# Mutants of a minibinder against tetrahydromethanopterin S-methyltransferase

The target is tetrahydromethanopterin S-methyltransferase from Methanosarcinaceae, possibly a single domain of it.

Target sequence: MGWPVISGDYIVGDPKSPVAVVTLASDYQSLNLKNYAICGTCFTENFGIEKVIVNVLSNPRISCLVVCGQESDHFAGQSLLALAENGVSAFGGSKRIIGSEGVIPYLDDIPATAISRFLREIEVIDLVGTTDPAVIQQAIDSCSRKERGEAPELSMPEINEHSWKKYEPEVKKNIMSKIKKG

Starting binder sequence: MTEEEKEYRKWAKHEKEDLIKLYKKGKKELFEFHKNYLKEQAEKYGLSEIAKEILEELKKELN

The predicted pose of the binder on its target:
């Protein structure tokens, strides 16, 4: 099975590294970070976070997620921290990030079991607002030295690029239209 | 009370808390979006009367 599973704005480093990095709204290329498995942006408190969860969990070596960079307009960083601290409230297919200040903080396109596994297995490091590469690199290196138990490979539901894209643009467009008109 | 009703009320408690925050911040459009979302989830499961009850409680708390 190929990794990463979901396409997005990221680069792959060493796939055997236990560290994933999310730079939120910051350009990761200018940071020249090293020793991570995957490093990419995350702009949204819904689809962006879902992509992070899927790609992180589909690599069983990853145990640490460093969340850094400039916060997004949709509070994706704050929402990732809230997710790590509080989890979700679920009803039917709706999974709301508890305590998120995001606009549409629902993780409806991934199963609750994936969210539960993320919360159990991944340590989230809060560097939201931090753009200093030396500080971010120190966090990556610190996480890389931690011992890690083996985790089973996650069997993700049929989440793929095509079904993913059909929700993100339309939902965003509808919400922004309603906000602007009042 | 049914299990569906119990689970809806548990989920809706968090929605209500966020609705209060949105109201206090003056985020009218987001408030209306989330209020409608709360109602829509209830309608899917025949719980519209429960959603109405919760929203009346919210209205009283915001006054």

All structures and binding effects here are computed rather than measured, so they may be mistaken.

1. Compared with the starting design, does the binder with E7M, E15K and D18P have improved binding? Prediction: No, binding declines sharply. In the starting binder's first helix, E7 packs against target F91, while E15 and D18 form salt bridges with target R96. The mutant has no reliable pose. Lysine may repel R96 and proline may disrupt the helix, but their effects cannot be separated.

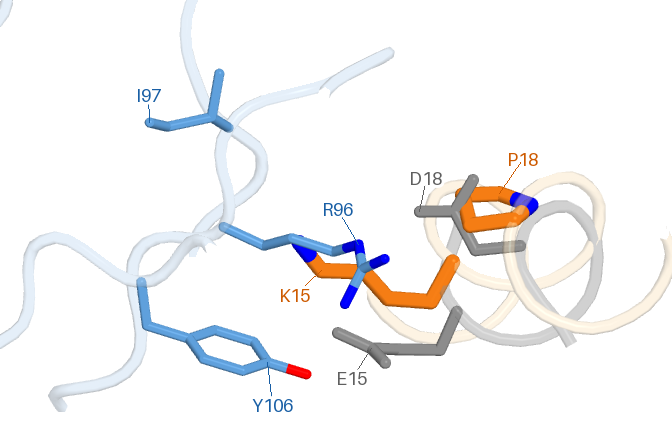
E15K and D18P near target R96, I97 and Y106, laid onto the earlier pose, with old side chains gray, new ones orange and target residues blue. Each close-up shows one of several predicted models, with close polar atoms joined by dashes; only those that persist from model to model count as bonds in the text.

2. True or false: with E4P, E15T and E29M, the binder no longer binds as well as the best design so far. Prediction: True, it binds less well. Binder E4 only grazes target F91, and E29 has no lasting contact. E15, however, pairs with target R96 and hydrogen-bonds to target Y106. The mutant's placement is uncertain, but short, neutral threonine is unlikely to do both jobs.

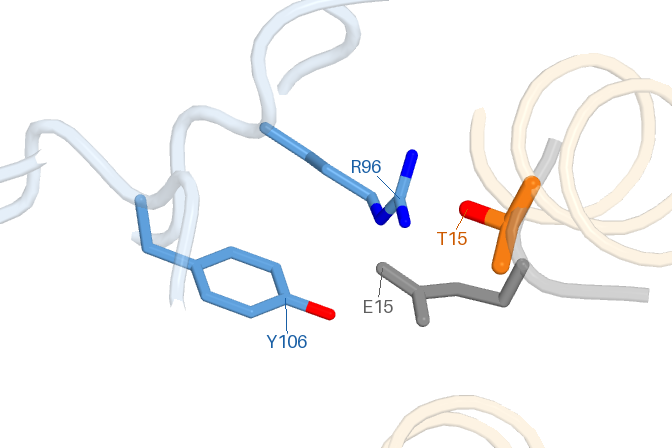
E15T with target R96 and Y106.

3. Suppose someone swaps in E7K, K25R and E29Y. Is that an upgrade for binding? Prediction: No, a large downgrade. Of these binder residues, only E7 has a steady contact, against target F91. Reversing its charge might matter, but with no dependable model of the new complex, the contacts leave so large a loss unexplained.

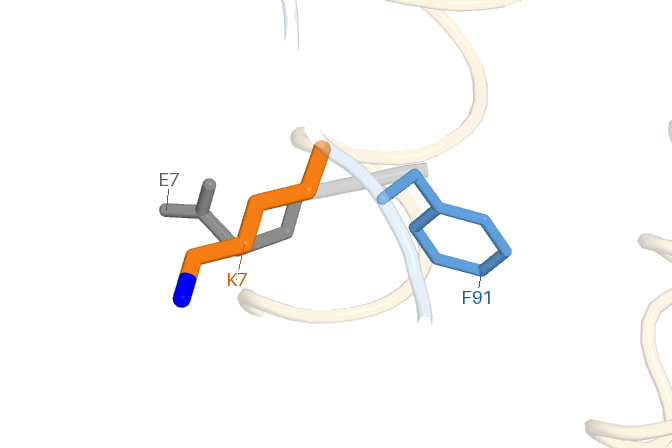
E7K with target F91.

4. Are D18K and Q41Y together expected to be affinity-enhancing or affinity-reducing? Prediction: Expected to be strongly reducing. Binder D18 pairs with target R96, and Q41, in the second helix, lies against target F91. The mutant settles into no clear position. Lysine would bring a positive charge toward the arginine, and tyrosine may crowd the space beside F91.

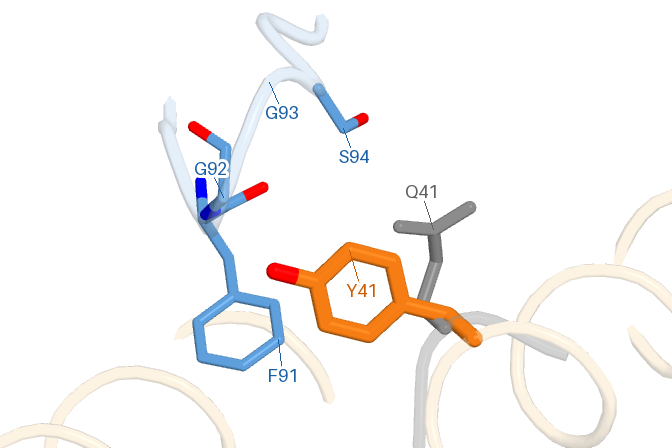
Q41Y near target F91, G92, G93 and S94, laid onto the earlier pose.

5. If the best design so far acquires Y8H, L30E and Y45G, which way does binding move? Prediction: Far downward, most likely. Binder Y8 and Y45 flank target F91 from different helices, and L30 rests on target V103. No convincing pose emerges. Removing the Y45 ring probably uncovers part of F91, while glutamate would put a charge beside nonpolar V103.

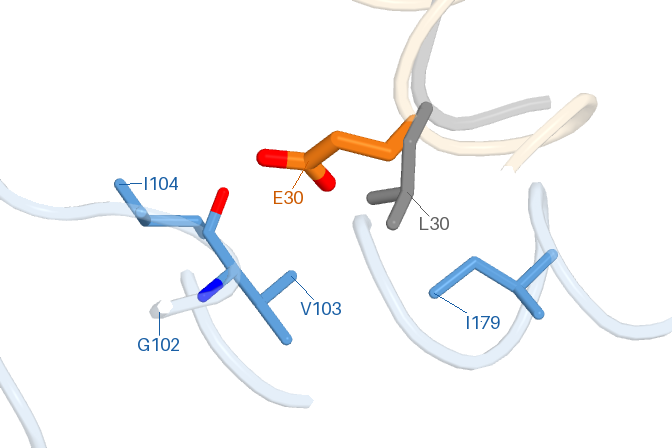
L30E near target G102, V103, I104 and I179, laid onto the earlier pose.

6. Compared with the best design so far, does the Y8W and E29W mutant have improved binding? Prediction: No, binding declines. Binder Y8 packs against target F91, whereas E29 has no steady partner. Tryptophan keeps position 8 aromatic but needs more room. The mutant's fit is unresolved, so it is unclear whether either large ring gets in the way.

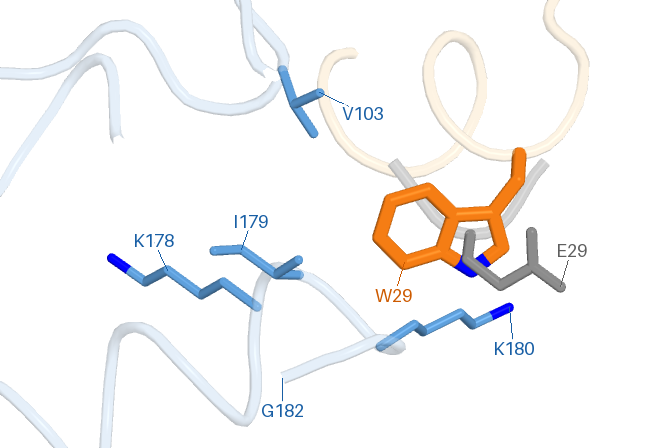
E29W with target V103, K178, I179, K180 and G182.

7. True or false: with W11Q and E29L, the binder no longer binds as well as the best design so far. Prediction: True, it binds much less well. Binder W11 spreads across target S89, A90, F91 and S94 and hydrogen-bonds to S94. The mutant cannot be placed reliably. Since E29 has no regular contact, losing tryptophan's broad ring is the likelier cause.

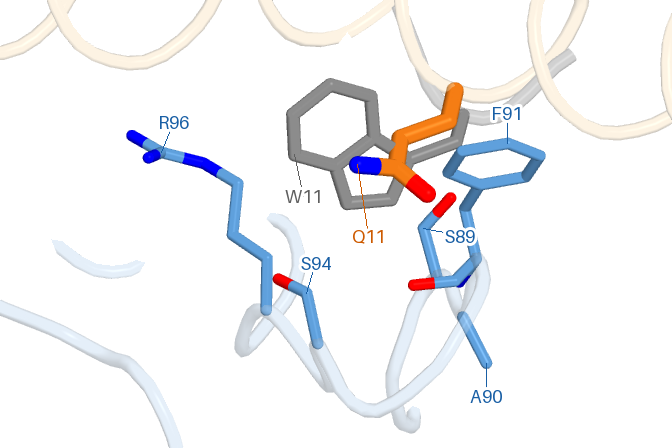
W11Q near target S89, A90, F91, S94 and R96, laid onto the earlier pose.

8. Suppose someone swaps in E4D and F33M. Is that an upgrade for binding? Prediction: No, a steep downgrade. Binder E4 just brushes target F91, while F33, in the second helix, packs against target I104. The new arrangement is uncertain. Methionine is also hydrophobic, but its flexible chain may cover I104 less well than a rigid ring.

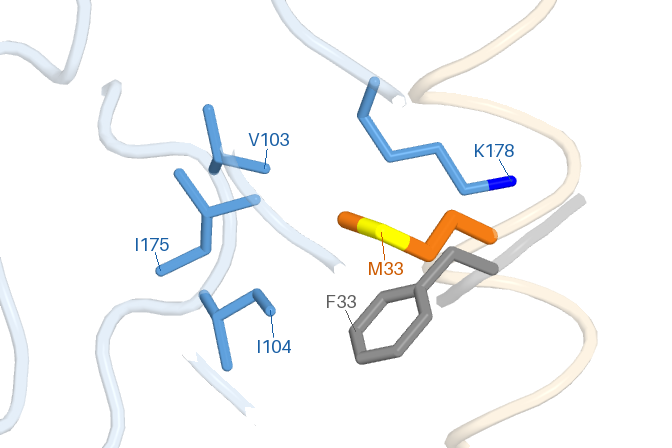
F33M with target V103, I104, I175 and K178.

9. Are W11H, Q41G and Y45V together expected to be affinity-enhancing or affinity-reducing? Prediction: Expected to be reducing. All three original binder residues pack against target F91, and every replacement is smaller. No trustworthy pose results. The enclosure around F91 probably thins, and glycine may also loosen the second helix.

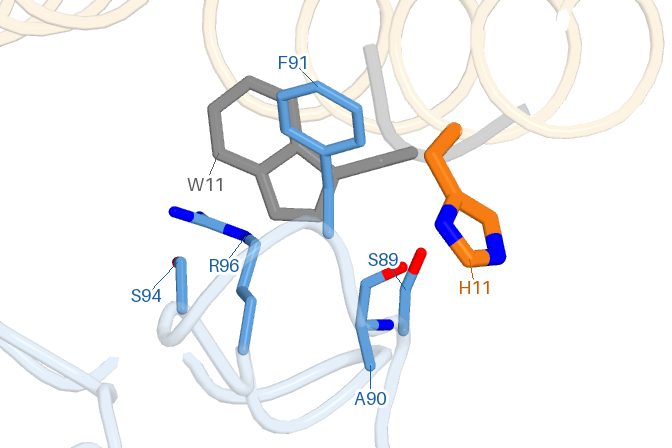
W11H near target S89, A90, F91, S94 and R96, laid onto the earlier pose.

10. If the best design so far acquires K25E, F33H and Y37F, which way does binding move? Prediction: Most likely down, and a long way. Binder K25 has no steady contact, F33 covers target I104, and Y37 hydrogen-bonds to target S94 and D108. The mutant lacks a well-defined pose. Phenylalanine has no hydroxyl for those bonds, and polar histidine may suit I104 poorly.

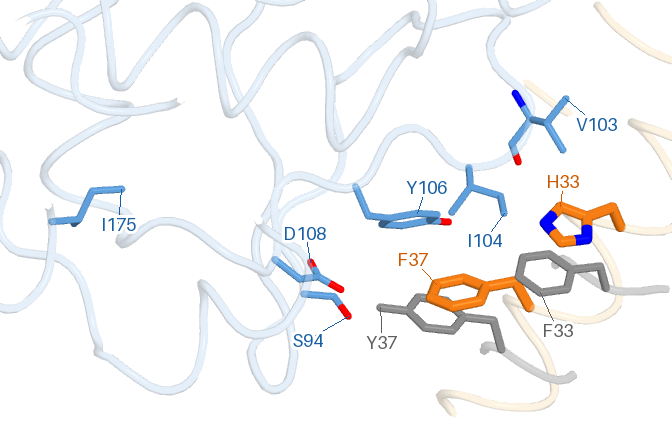
Y37F and F33H with target S94, V103, I104, Y106, D108 and I175.

11. Compared with the best design so far, does the W11E and H34Y mutant have improved binding? Prediction: No, binding falls steeply. Binder W11 covers the target strand around A90 and F91, while H34 hydrogen-bonds to target Y106 and the backbone of target V103. How the mutant sits is unclear. Glutamate is probably a poor substitute for the large ring, and tyrosine may be too bulky at position 34.

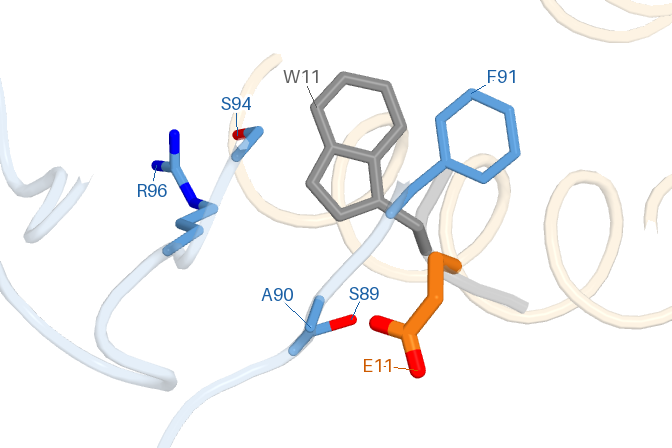
W11E near target S89, A90, F91, S94 and R96, laid onto the earlier pose.

12. True or false: with D18Y, F33Y and H34A, the binder no longer binds as well as the best design so far. Prediction: False; it binds better now. Binder Y18 still packs against target R96, though without the salt bridge. Y33 keeps target I104 and adds target Y106, which A34 scarcely touches, having given up histidine's hydrogen bonds. Elsewhere, binder E15 switches its hydrogen bond from target Y106 to S89, binder L30 and Y37 gain packing against target P105 and D108 respectively, and binder W11 loses target S94. Alanine may make room for closer ring packing, though no replacement can be credited alone. All three carry forward.

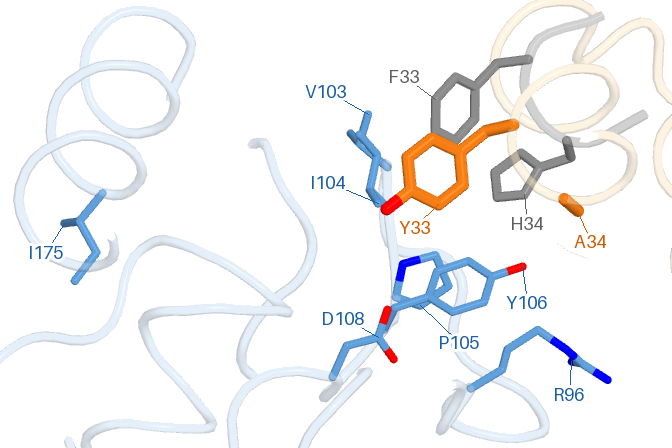
F33Y and H34A with target R96, V103, I104, P105, Y106, D108 and I175.

13. Suppose someone swaps H14V and L30A into the best design so far. Is that an upgrade for binding? Prediction: Yes, a large upgrade. Binder H14 by now only skims target S89, R96 and I98, and V14 skims just the first two. Binder A30 packs against target V103, whereas L30 leaned on P105. Binder E15 gains packing against target R96 and binder Y37 a hydrogen bond to target S94, while binder Q41 loses a hydrogen bond to the target G93 backbone and binder Y45 leaves target G92. Smaller side chains may let the helices seat better, though the contacts only partly explain so large a gain. Both replacements carry forward.

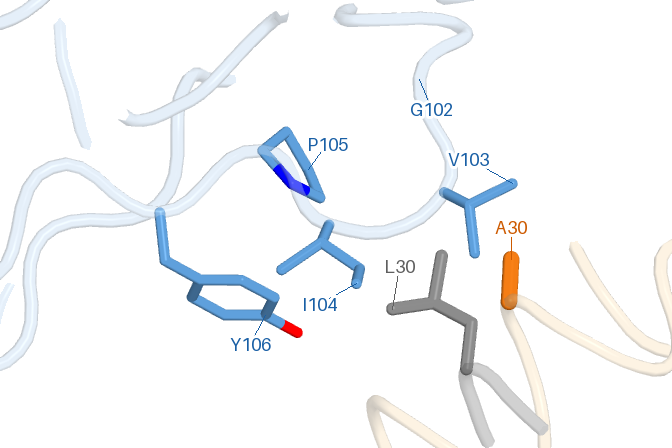
L30A with target G102, V103, I104, P105 and Y106.

14. Are W11F, Y18Q and Y33F together expected to be affinity-enhancing or affinity-reducing? Prediction: Expected to be reducing, relative to the best design so far. The pose shifts. Binder F11 keeps target A90 and F91 and adds S89, and F33 retains target I104 and Y106. Q18 still packs against target R96 and now hydrogen-bonds to it and to the target G99 backbone. Other gains include a salt bridge from binder K25 to target E101, but binder E15 loses its hydrogen bond to target S89. The contacts do not readily explain the decline, and added contacts alone are no guarantee of improvement.

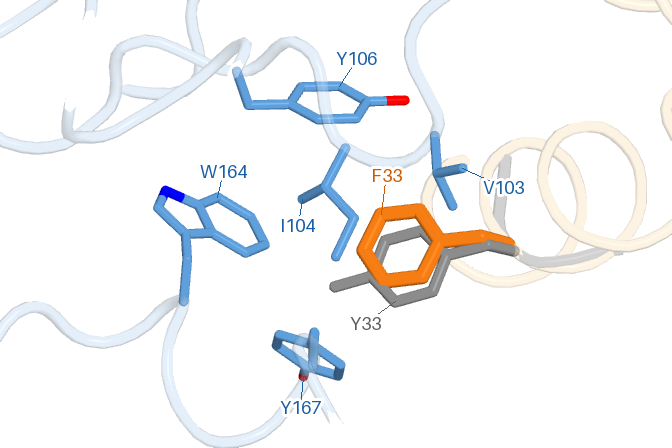
Y33F with target V103, I104, Y106, W164 and Y167, the old binder laid onto the new pose.

15. If the best design so far acquires Y8L, E15L and K27I, which way does binding move? Prediction: Sharply downward, most likely. Binder Y8 packs against target F91, and K27, in the loop between the helices, grazes target E101. E15 forms a salt bridge with target R96 and a hydrogen bond with target S89. The mutant finds no secure position, plausibly because leucine can make neither polar interaction.

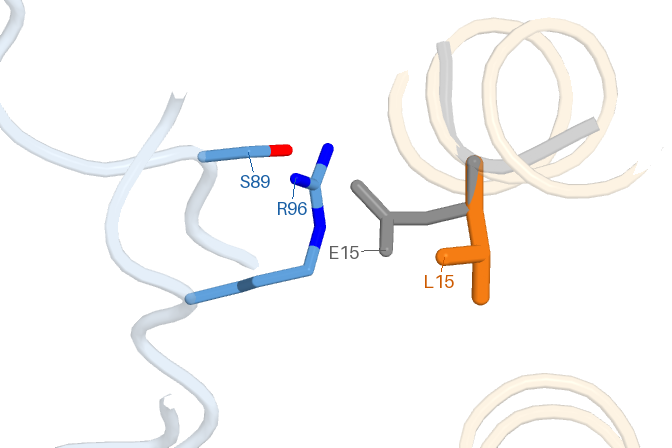
E15L near target S89 and R96, laid onto the earlier pose.

16. Compared with the best design so far, does the E4L, Q41F and Y45V mutant have improved binding? Prediction: No, binding declines greatly. Binder Q41 and Y45 pack against target F91, with Q41 also meeting S94, while E4 is peripheral. The new complex cannot be modelled reliably. Phenylalanine may be too bulky and valine too short, suggesting that shape matters here as well as hydrophobicity.

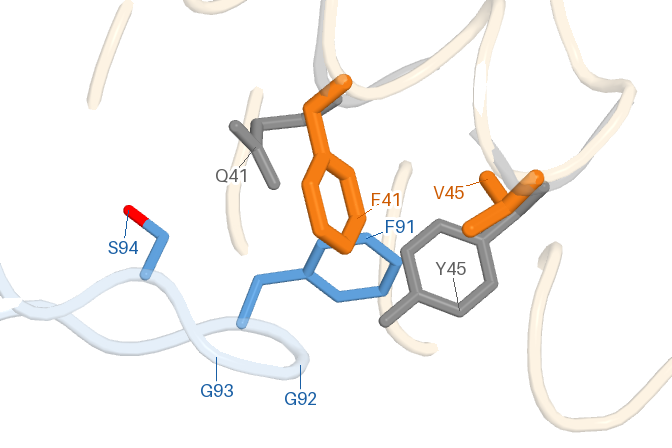
Q41F and Y45V near target F91, G92, G93 and S94, laid onto the earlier pose.

17. True or false: with E15Y and Y18D, the binder no longer binds as well as the best design so far. Prediction: True, it binds far less well. Binder E15 and Y18 both lie against target R96, with E15 supplying the salt bridge. The mutant exchanges the places of acid and ring and has no dependable pose. Restoring aspartate at 18 apparently cannot stand in for glutamate at 15.

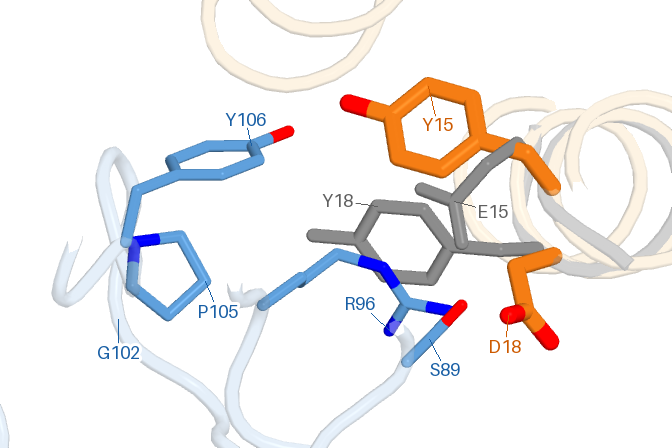
Y18D and E15Y near target S89, R96, G102, P105 and Y106, laid onto the earlier pose.

The best design overall is mutant 13, which carries H14V, D18Y, L30A, F33Y and H34A. It is predicted to bind far better than the starting design, and its interface is modelled with confidence.

Final binder sequence: MTEEEKEYRKWAKVEKEYLIKLYKKGKKEAFEYAKNYLKEQAEKYGLSEIAKEILEELKKELN

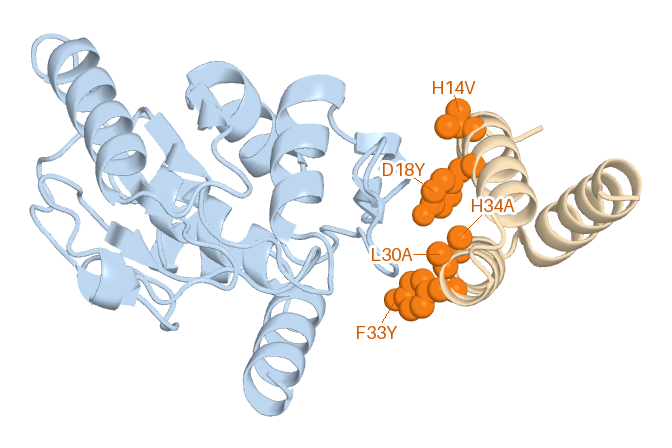
The whole final complex, with the target pale blue, the binder pale orange and side chains that differ from the start as orange spheres.

What does this target want from a binder? Because every mutant combines replacements, the preferences at single positions are inferences.

The predictions favor enclosing target F91 with the aromatic binder residues Y8, W11 and Y45, supported by E7 and Q41. At target R96, they favor glutamate at binder position 15, which also hydrogen-bonds to target S89, with tyrosine alongside at 18. Along target V103 to D108, they favor tyrosine at binder position 33 to cover I104 and Y106, and tyrosine at 37 to pack against Y106 and hydrogen-bond to S94 and D108. Small nonpolar side chains appear to suit the nearby binder positions: valine at 14 and alanine at 30 and 34.

The predictions argue against replacing binder E15 or W11, shrinking Y45, or removing the hydroxyl of Y37. They also disfavor positive charge facing target R96, negative charge beside target V103, bulky rings at binder positions 34 and 41, and proline or glycine within the binding helices.